Editing a minibinder against rubrerythrin

Our target is rubrerythrin from Clostridium, possibly one domain of it: MSYTTPGQPQGYPYCFVNKLREDIIAEVVAINQYSEILSKCCIPEVNKVICGIREDEERHFGLFLNLVRKYDPEQEKQYIRTIESLKFKCPQSFDVTKGPTDELILNYIREAVKGECEAIILYDQDIIEIPYKDARETLKTVAYEEKHHIEELVQILLNFDDGNYFPNK

Our starting minibinder is: GMSYEEAKEEIKVIVKKYFGIDYDDFDLDDGNTRAILQFIIQLMSIYDMLTPEEKRVVLLYILYLIENNFGFDFDDQ

A model of the two together, with the target as the first chain:
Amino acid sequence: MSYTTPGQPQGYPYCFVNKLREDIIAEVVAINQYSEILSKCCIPEVNKVICGIREDEERHFGLFLNLVRKYDPEQEKQYIRTIESLKFKCPQSFDVTKGPTDELILNYIREAVKGECEAIILYDQDIIEIPYKDARETLKTVAYEEKHHIEELVQILLNFDDGNYFPNK
Amino acid sequence: GMSYEEAKEEIKVIVKKYFGIDYDDFDLDDGNTRAILQFIIQLMSIYDMLTPEEKRVVLLYILYLIENNFGFDFDDQ
Repeated sequence: MSYTTPGQPQGYPYCFVNKLREDIIAEVVAINQYSEILSKCCIPEVNKVICGIREDEERHFGLFLNLVRKYDPEQEKQYIRTIESLKFKCPQSFDVTKGPTDELILNYIREAVKGECEAIILYDQDIIEIPYKDARETLKTVAYEEKHHIEELVQILLNFDDGNYFPNK
Repeated sequence: GMSYEEAKEEIKVIVKKYFGIDYDDFDLDDGNTRAILQFIIQLMSIYDMLTPEEKRVVLLYILYLIENNFGFDFDDQ
């Protein structure tokens, strides 16, 4: 088995912590996905829901990062050194003009539903495979919250995809 | 509008129309979370081909699946 194959152990030093790193990546993908929606969406009711979901994903990212730092002391050591050494300004961001296309936003919401399903599948598999009790409990909590996100996203589609919100109705 | 019971019946027509499959509901008491989530992914993948009425059926059916298959797993009651 190879560390380049997700979920496949090799030699034990990295096999389960690598699953937690995969979970971190899944949360970063989700954060980026919801950030893209927020950058383009002009609908306040949708943005309120998406902002709340992204805040949850940011917290999930932190939970998984804390687990990796607990179970990989070398990564914790490098994290502390990096934090102590960083003294630079954030890069200047690009100005993004929101482009309010109703179909584009609803497409992003539909892709988010699929992303939430994929994340839950990943986390449920990790719950089976990871031997650390605290990691499994964290994964159960995260997976539970992702299931609520599906409800929230589908409710957006129910409320807005039949033309009740968009002016062309 | 449409009830969950109506969506449960109408979803069978949609699955037959777009996938060519005679669909039966999931067993709500089985631990088949992965299969349910994969089915939701499949429904979202064809979503753009659906009529407005079919979209509503699909969305209500997804809510039914979430509330009835995951509600007991979500609650810390």

Every structure and outcome here is computed, with each edit's effect inferred from a model's assessment of the interface rather than measured.

We begin by changing the binder's threonine 33 to asparagine and methionine 44 to glutamine, both in helix 2. Thr33 grazes the target's Asp124 and Lys147, while Met44 lies against its Arg110, Val113 and Lys114. By the model, this variant is far less likely to bind, and it cannot be placed reliably. A polar amide may suit Met44's greasy patch poorly, though Asn33 could share the blame. The starting design remains the parent, our best so far.

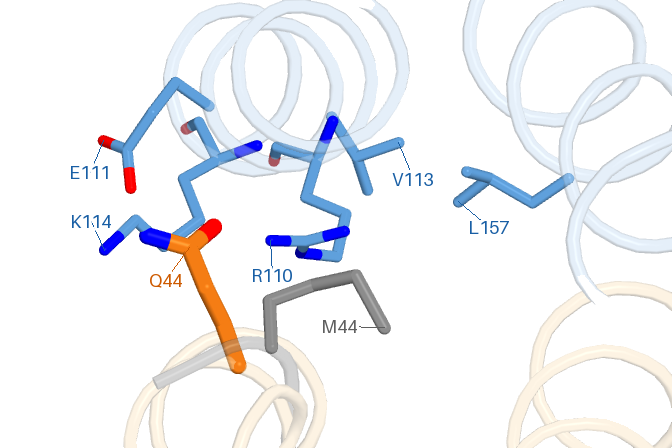
Methionine 44 to glutamine, overlaid on the parent's pose near Arg110, Val113 and Lys114, with the old side chain gray, the new one orange and target residues blue. These views use one predicted model apiece and draw its polar contacts as dashes; the description keeps to bonds found in a majority of the models.

Round two takes serine 45 to alanine and, in helix 3, leucine 63 to phenylalanine. Ser45 brushes target Lys114, and Leu63 rests on target Glu151, Val154 and Leu158. The result is less likely to bind, by the model. Ala45 has no consistent partner, Phe63 loses Glu151, and the salt bridge from binder Lys55 to target Asp161 disappears. The ring may fit less well than leucine.

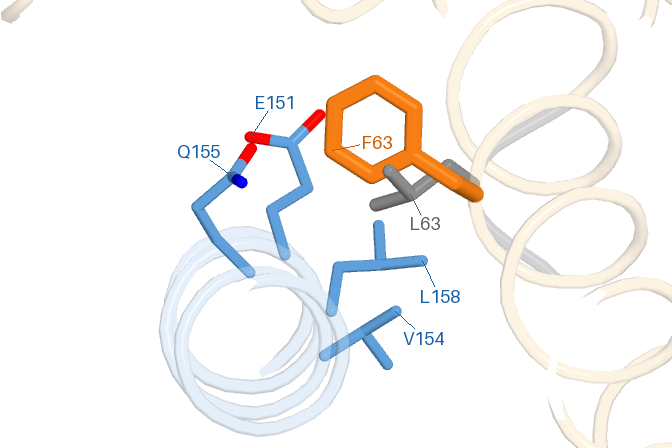
Leucine 63 to phenylalanine, with target Glu151, Val154 and Leu158.

Next come isoleucine 62 to valine in helix 3 and phenylalanine 74 to methionine in a loop. Ile62 skims target Ile150 and Val154; Phe74 meets target Tyr144 and Lys147. The model finds binding about as likely as before, so we keep the parent. Val62 retains the light contacts, while Met74 makes no lasting ones, suggesting that this ring is dispensable.

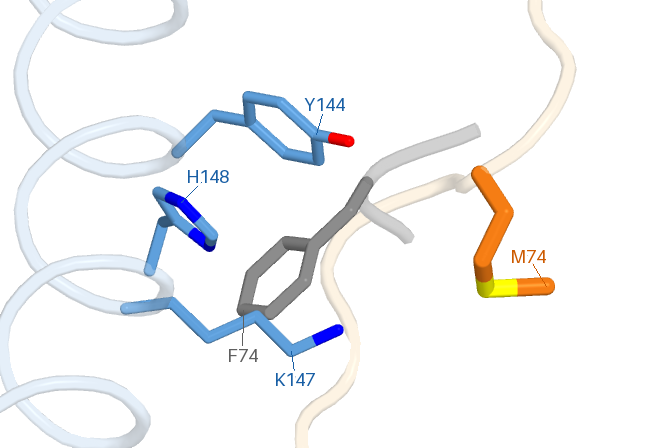
Phenylalanine 74 to methionine, with target Tyr144, Lys147 and His148.

Round four pairs isoleucine 66 to glutamate with phenylalanine 74 to leucine. Ile66, in helix 3, contacts target Ile150 and Glu151, and Phe74 is the loop ring against Tyr144 and Lys147. Binding becomes less likely, by the model. Glu66 gains a salt bridge and a backbone hydrogen bond with target Lys147, and Leu74 moves to target Ala143, but binder Lys55 loses its bridge. Perhaps the new polar bonds cannot repay putting a charge beside Ile150.

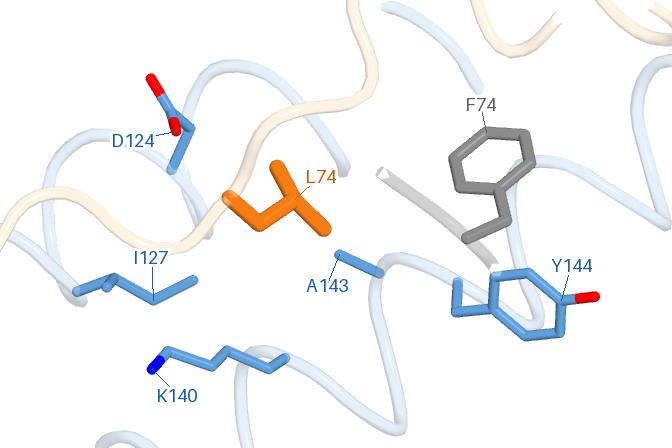
Phenylalanine 74 to leucine, with the parent overlaid on the new pose near target Lys140, Ala143 and Tyr144.

Now we try aspartate 48 to leucine and leucine 63 to glycine. Asp48, in helix 2, forms a salt bridge with target Arg110, and Leu63 covers target Glu151, Val154 and Leu158. The model rates this design less likely to bind. Leu48 only brushes Asn107 and Arg110 on the target, Gly63 hardly reaches Val154, and binder Lys55's bridge goes again. Lost charge pairing and lost packing could both matter, and glycine also tends to loosen helices.

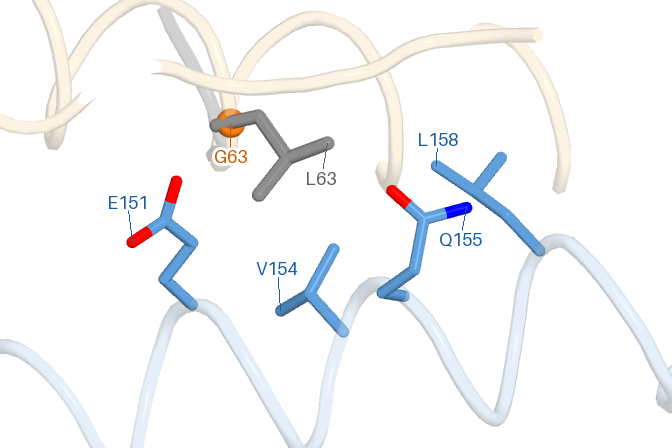
Leucine 63 to glycine, with target Glu151, Val154 and Leu158.

In round six the edits are methionine 44 to lysine and aspartate 75 to asparagine. Met44 sits against target Arg110, Val113 and Lys114, whereas Asp75, in the loop, has no regular partner. This pair is much less likely to bind, by the model, and yields no dependable complex. Lysine would bring positive charge between two positive target residues. Together with the glutamine result, that suggests position 44 prefers a nonpolar chain.

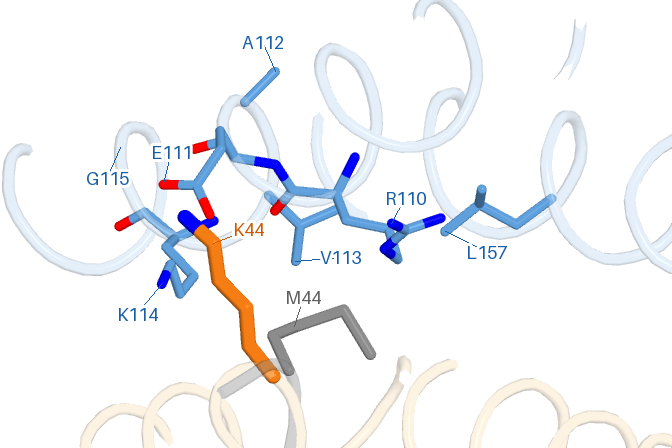
Methionine 44 to lysine, overlaid on the parent's pose near target Arg110, Val113 and Lys114.

Round seven changes isoleucine 41 to glutamate and isoleucine 62 to glutamate. Ile41, in helix 2, touches target Lys114 and Cys117, and Ile62 lies just within reach of target Ile150 and Val154. The predicted chance of binding falls steeply, and the model settles on no trustworthy arrangement. Either carboxylate could be costly to shield from water beside these nonpolar surfaces.

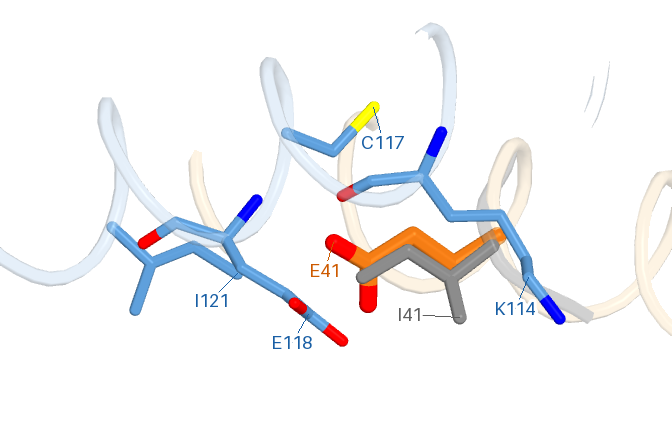
Isoleucine 41 to glutamate, overlaid on the parent's pose near target Lys114, Cys117 and Glu118.

We turn to aspartate 48 to glutamate and leucine 63 to asparagine, replacing the partner of target Arg110 and the side chain over target Glu151, Val154 and Leu158. By the model, binding is far less likely, with no reliable placement to inspect. Since Glu48 keeps its charge, the polar Asn63 is the more natural suspect, though glutamate's extra length might matter too.

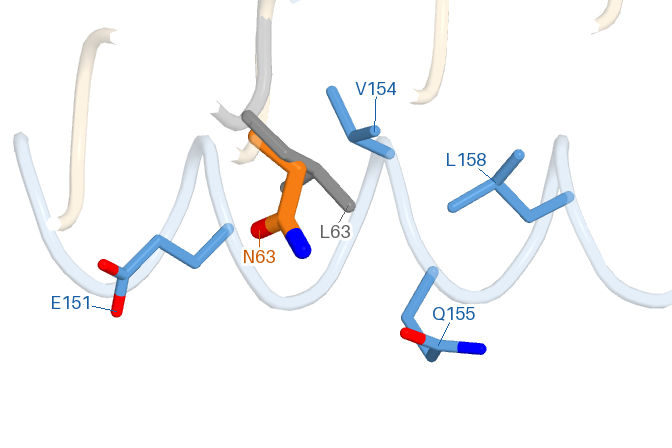
Leucine 63 to asparagine, with target Glu151, Val154 and Leu158.

Round nine combines leucine 59 to tryptophan with leucine 63 to lysine. Leu59, in helix 3, nestles among target Val154, Leu157 and Leu158, sharing Val154 and Leu158 with Leu63. The model judges the variant much less likely to bind. The binder shifts: Trp59 keeps its neighbours and reaches target Arg110, but Lys63 holds no stable contact, and binder Met44 loses target Val113. Extra bulk and charge probably disturb a patch that leucines fit well.

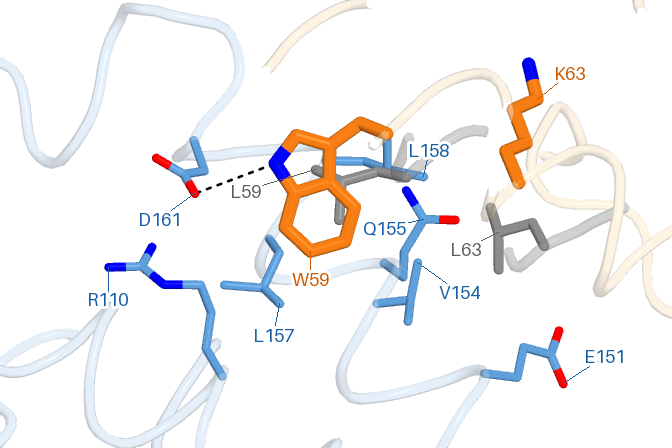
Leucine 59 to tryptophan and leucine 63 to lysine, with target Arg110, Val154, Leu157 and Leu158.

Then we have arginine 34 to histidine and aspartate 48 to valine, both in helix 2. Arg34 leans on target Ile121, and Asp48 pairs with target Arg110. This one is less likely to bind, by the model. His34 still meets Ile121, but Val48 makes only glancing contact with Arg110. The missing salt bridge is a plausible cause, as it was with leucine there.

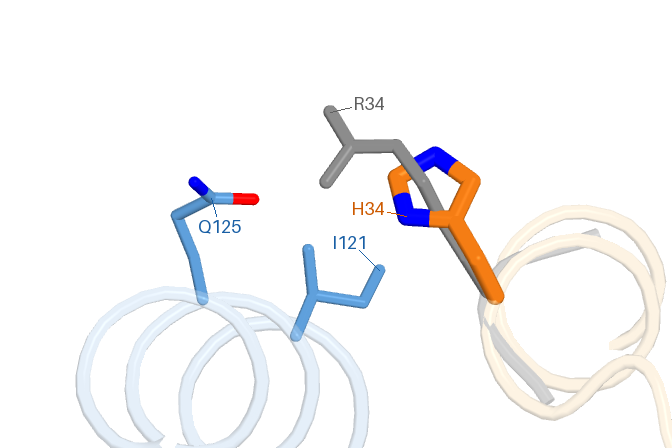
Arginine 34 to histidine, with target Ile121 and Gln125.

Round eleven brings leucine 37 to methionine and isoleucine 66 to valine. Leu37, in helix 2, contacts target Cys117, Ile120 and Ile121, while Ile66 contacts target Ile150 and Glu151. By the model, the design is more likely to bind, and it becomes the parent with both edits. Met37 keeps the old contacts and extends to Ile150, Val66 adds target Lys147, and binder Thr33 settles against target Asp124. Flexible methionine may fill the space between target helices better, although we cannot separate the two contributions.

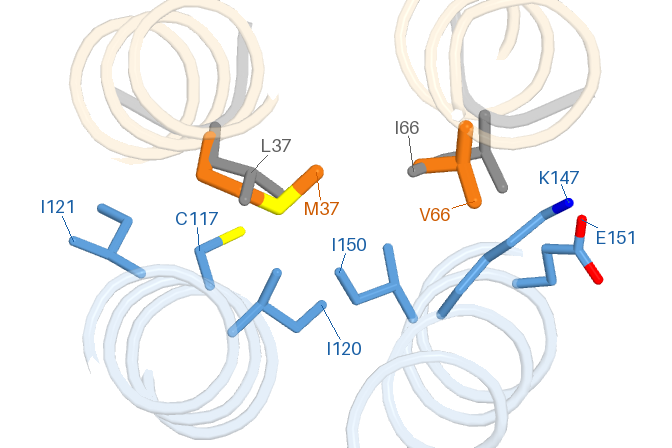
Leucine 37 to methionine and isoleucine 66 to valine, with target Cys117, Ile120, Ile121, Lys147 and Ile150.

On this parent we try tyrosine 47 to arginine and isoleucine 62 to leucine. Tyr47, in helix 2, lies along target Arg110 and hydrogen bonds to target Asp161; Ile62 lightly meets target Ile150 and Val154. The model makes binding far less likely. Arg47 puts positive charge beside Arg110, binder Asp48 loses its bridge to that residue, and Leu62 just grazes Val154. Repulsion and the lost tyrosine bond seem the likeliest explanation.

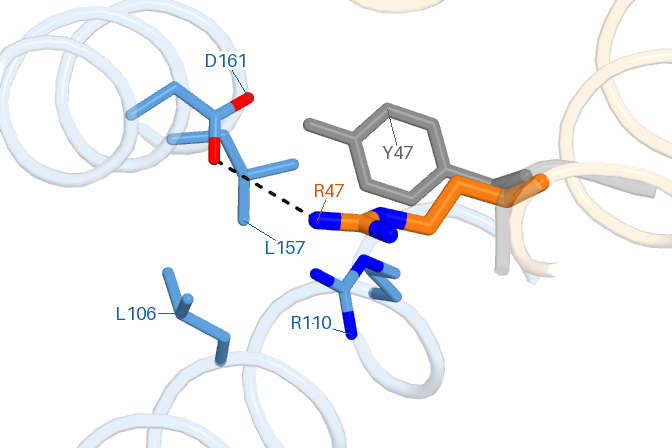
Tyrosine 47 to arginine, with target Arg110, Leu157 and Asp161.

Round thirteen makes two edits in helix 3, arginine 56 to histidine and leucine 63 to isoleucine. In this parent, Arg56 touches target Leu158, and Leu63 touches target Glu151 and Val154. Binding is about equally likely, by the model, and the parent stands. His56 only skims Leu158, while Ile63 holds Val154. Set beside the other replacements at 63, this suggests that an aliphatic chain of leucine's size is what fits.

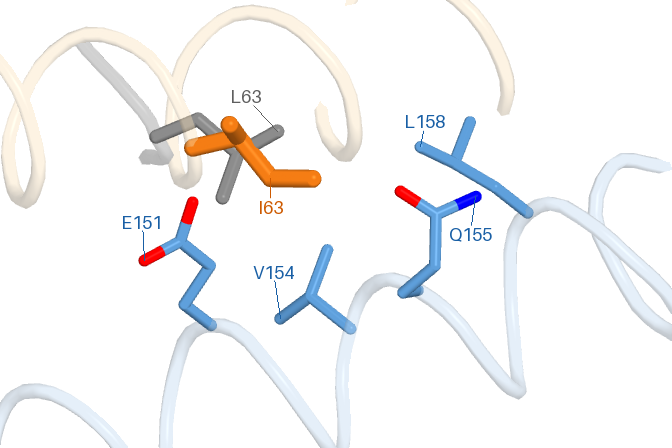
Leucine 63 to isoleucine, with target Glu151, Val154 and Leu158.

Next are serine 45 to aspartate and valine 66 to leucine. Ser45 brushes target Lys114 from helix 2, and Val66 meets target Lys147, Ile150 and Glu151. This variant is more likely to bind, by the model, so both edits go into the new parent. Asp45 forms a salt bridge with Lys114, and Leu66 keeps Ile150 and Glu151. In the binder's loop, Phe72 gains target His148 and Phe74 gains Glu151. The added charge pair may help, as may leucine's liking for helices.

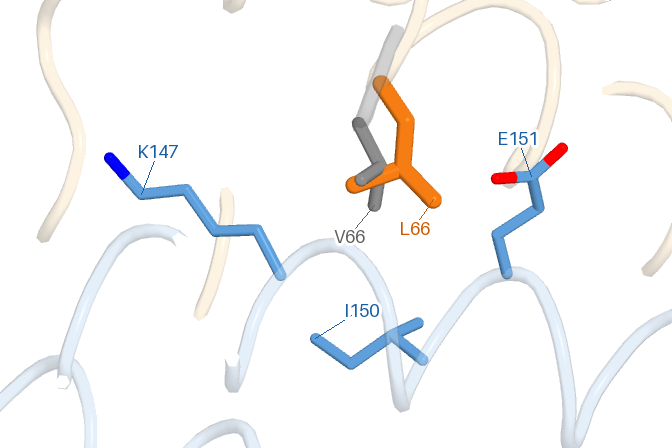
Valine 66 to leucine, with target Lys147, Ile150 and Glu151.

Round fifteen takes leucine 59 to alanine and isoleucine 62 to alanine. Leu59 fills the patch of target Val154, Leu157 and Leu158, with Ile62 at the fringe of target Ile150 and Val154. The model finds this less likely to bind. Ala59 retains only Leu158, and Ala62 contacts Val154. Binder Met44 and Tyr47 now reach Leu157, but Tyr47 loses its hydrogen bond to target Asp161. The smaller side chains probably leave the patch underfilled.

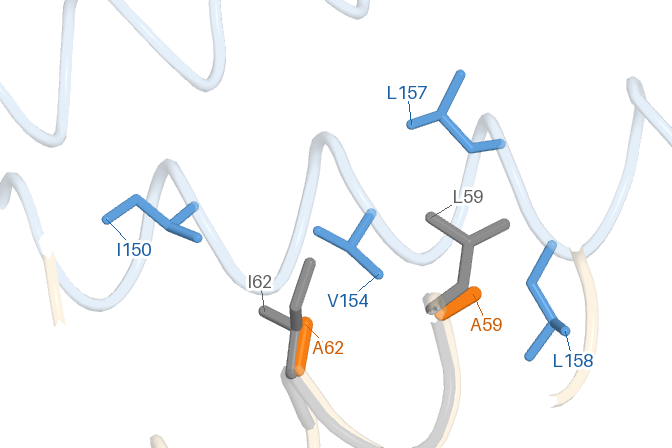
Leucine 59 to alanine and isoleucine 62 to alanine, with target Ile150, Val154, Leu157 and Leu158.

We follow with threonine 33 to alanine and leucine 59 to isoleucine. Thr33 now rests on target Asp124, and Leu59 on target Val154, Leu157 and Leu158. By the model, the design is far less likely to bind, and its position is uncertain, leaving no contacts to explain so large a drop. Leucine's exact shape may matter, or Thr33 may, since both rounds that replace it fare very poorly.

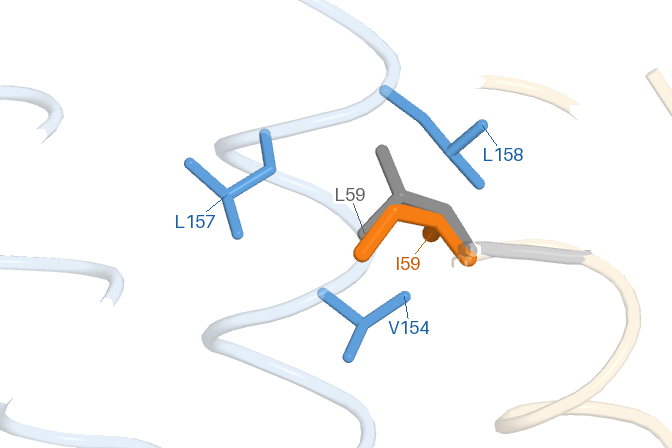
Leucine 59 to isoleucine, overlaid on the parent's pose near target Val154, Leu157 and Leu158.

Round seventeen tests glutamine 38 to leucine in helix 2 and leucine 60 to methionine in helix 3. The old residues make faint contact with target Ile121 and Leu158, respectively. The predicted likelihood of binding hardly moves, and we keep the parent. Both new side chains sit more firmly on those partners, so extra packing at the rim apparently adds little.

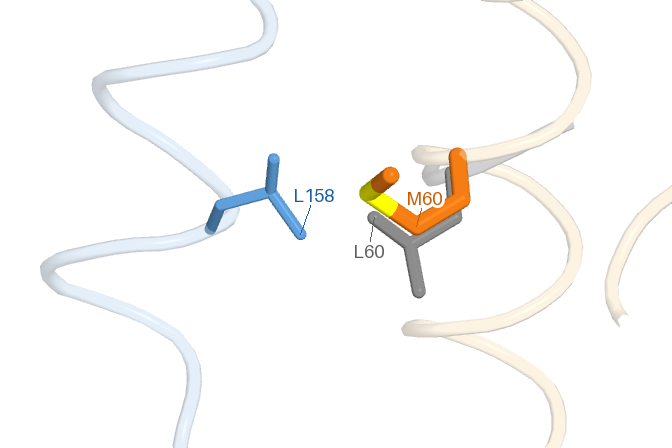
Leucine 60 to methionine, with target Leu158.

Round eighteen changes phenylalanine 70 to tyrosine and phenylalanine 72 to leucine. Phe70, in helix 3, lies against target Lys147, and Phe72, in the loop, meets target Tyr144, Lys147 and His148. The variant is about as likely to bind as its parent, by the model, and is not carried forward. Both replacements keep the same partners, suggesting that this edge tolerates some variety.

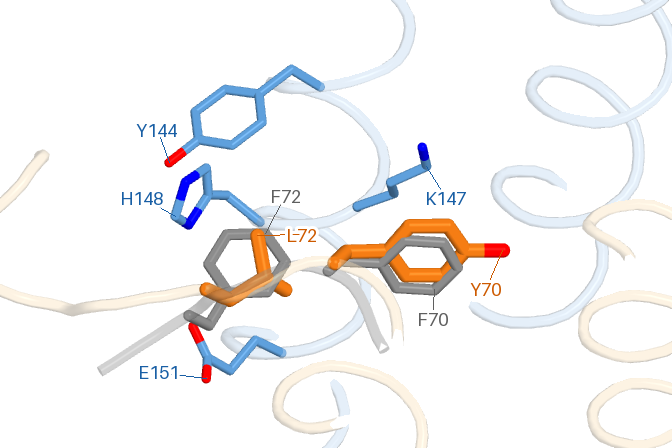
Phenylalanine 70 to tyrosine and phenylalanine 72 to leucine, with target Tyr144, Lys147 and His148.

Our best design, then, comes from round fourteen and differs from the start by Met37, Asp45 and Leu66. By the model it is far more likely to bind than the starting design, and its interface is predicted with confidence.

Its sequence is: GMSYEEAKEEIKVIVKKYFGIDYDDFDLDDGNTRAIMQFIIQLMDIYDMLTPEEKRVVLLYILYLLENNFGFDFDDQ

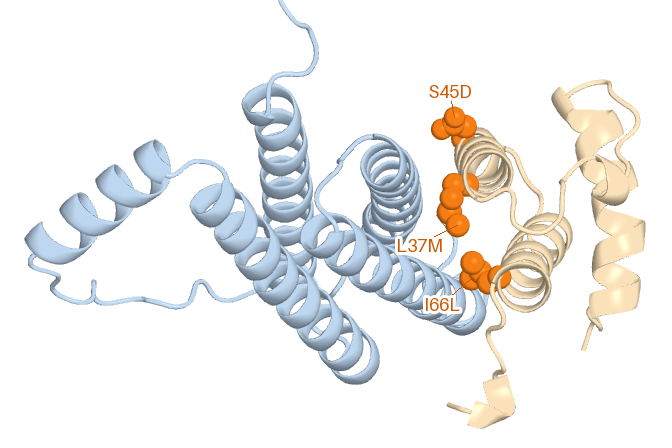
The whole final complex, with the target pale blue, the binder pale orange and side chains that differ from the start as orange spheres.

So what does this target want? Because the edits come in pairs, each position's lesson is an inference, but the predictions favor a nonpolar centre carried by two binder helices. From helix 2, Met37, Ile40, Ile41 and Met44 cover the target surface from Val113 to Ile121, with Met37 also reaching Ile150. From helix 3, they favor leucine at 59, leucine or isoleucine at 63, and an aliphatic residue such as leucine at 66, covering target Ile150, Val154, Leu157 and Leu158.

Around that centre they favor matched polar partners: binder Asp45 and Asp48 for target Lys114 and Arg110, and binder Tyr47 and Lys55 for target Asp161. Thr33 is worth keeping, while binder positions 38, 56, 60, 70, 72 and 74 appear more forgiving. The predictions argue against polar or charged side chains in the centre, positive charge beside target Arg110, and changes of size or branching at binder position 59.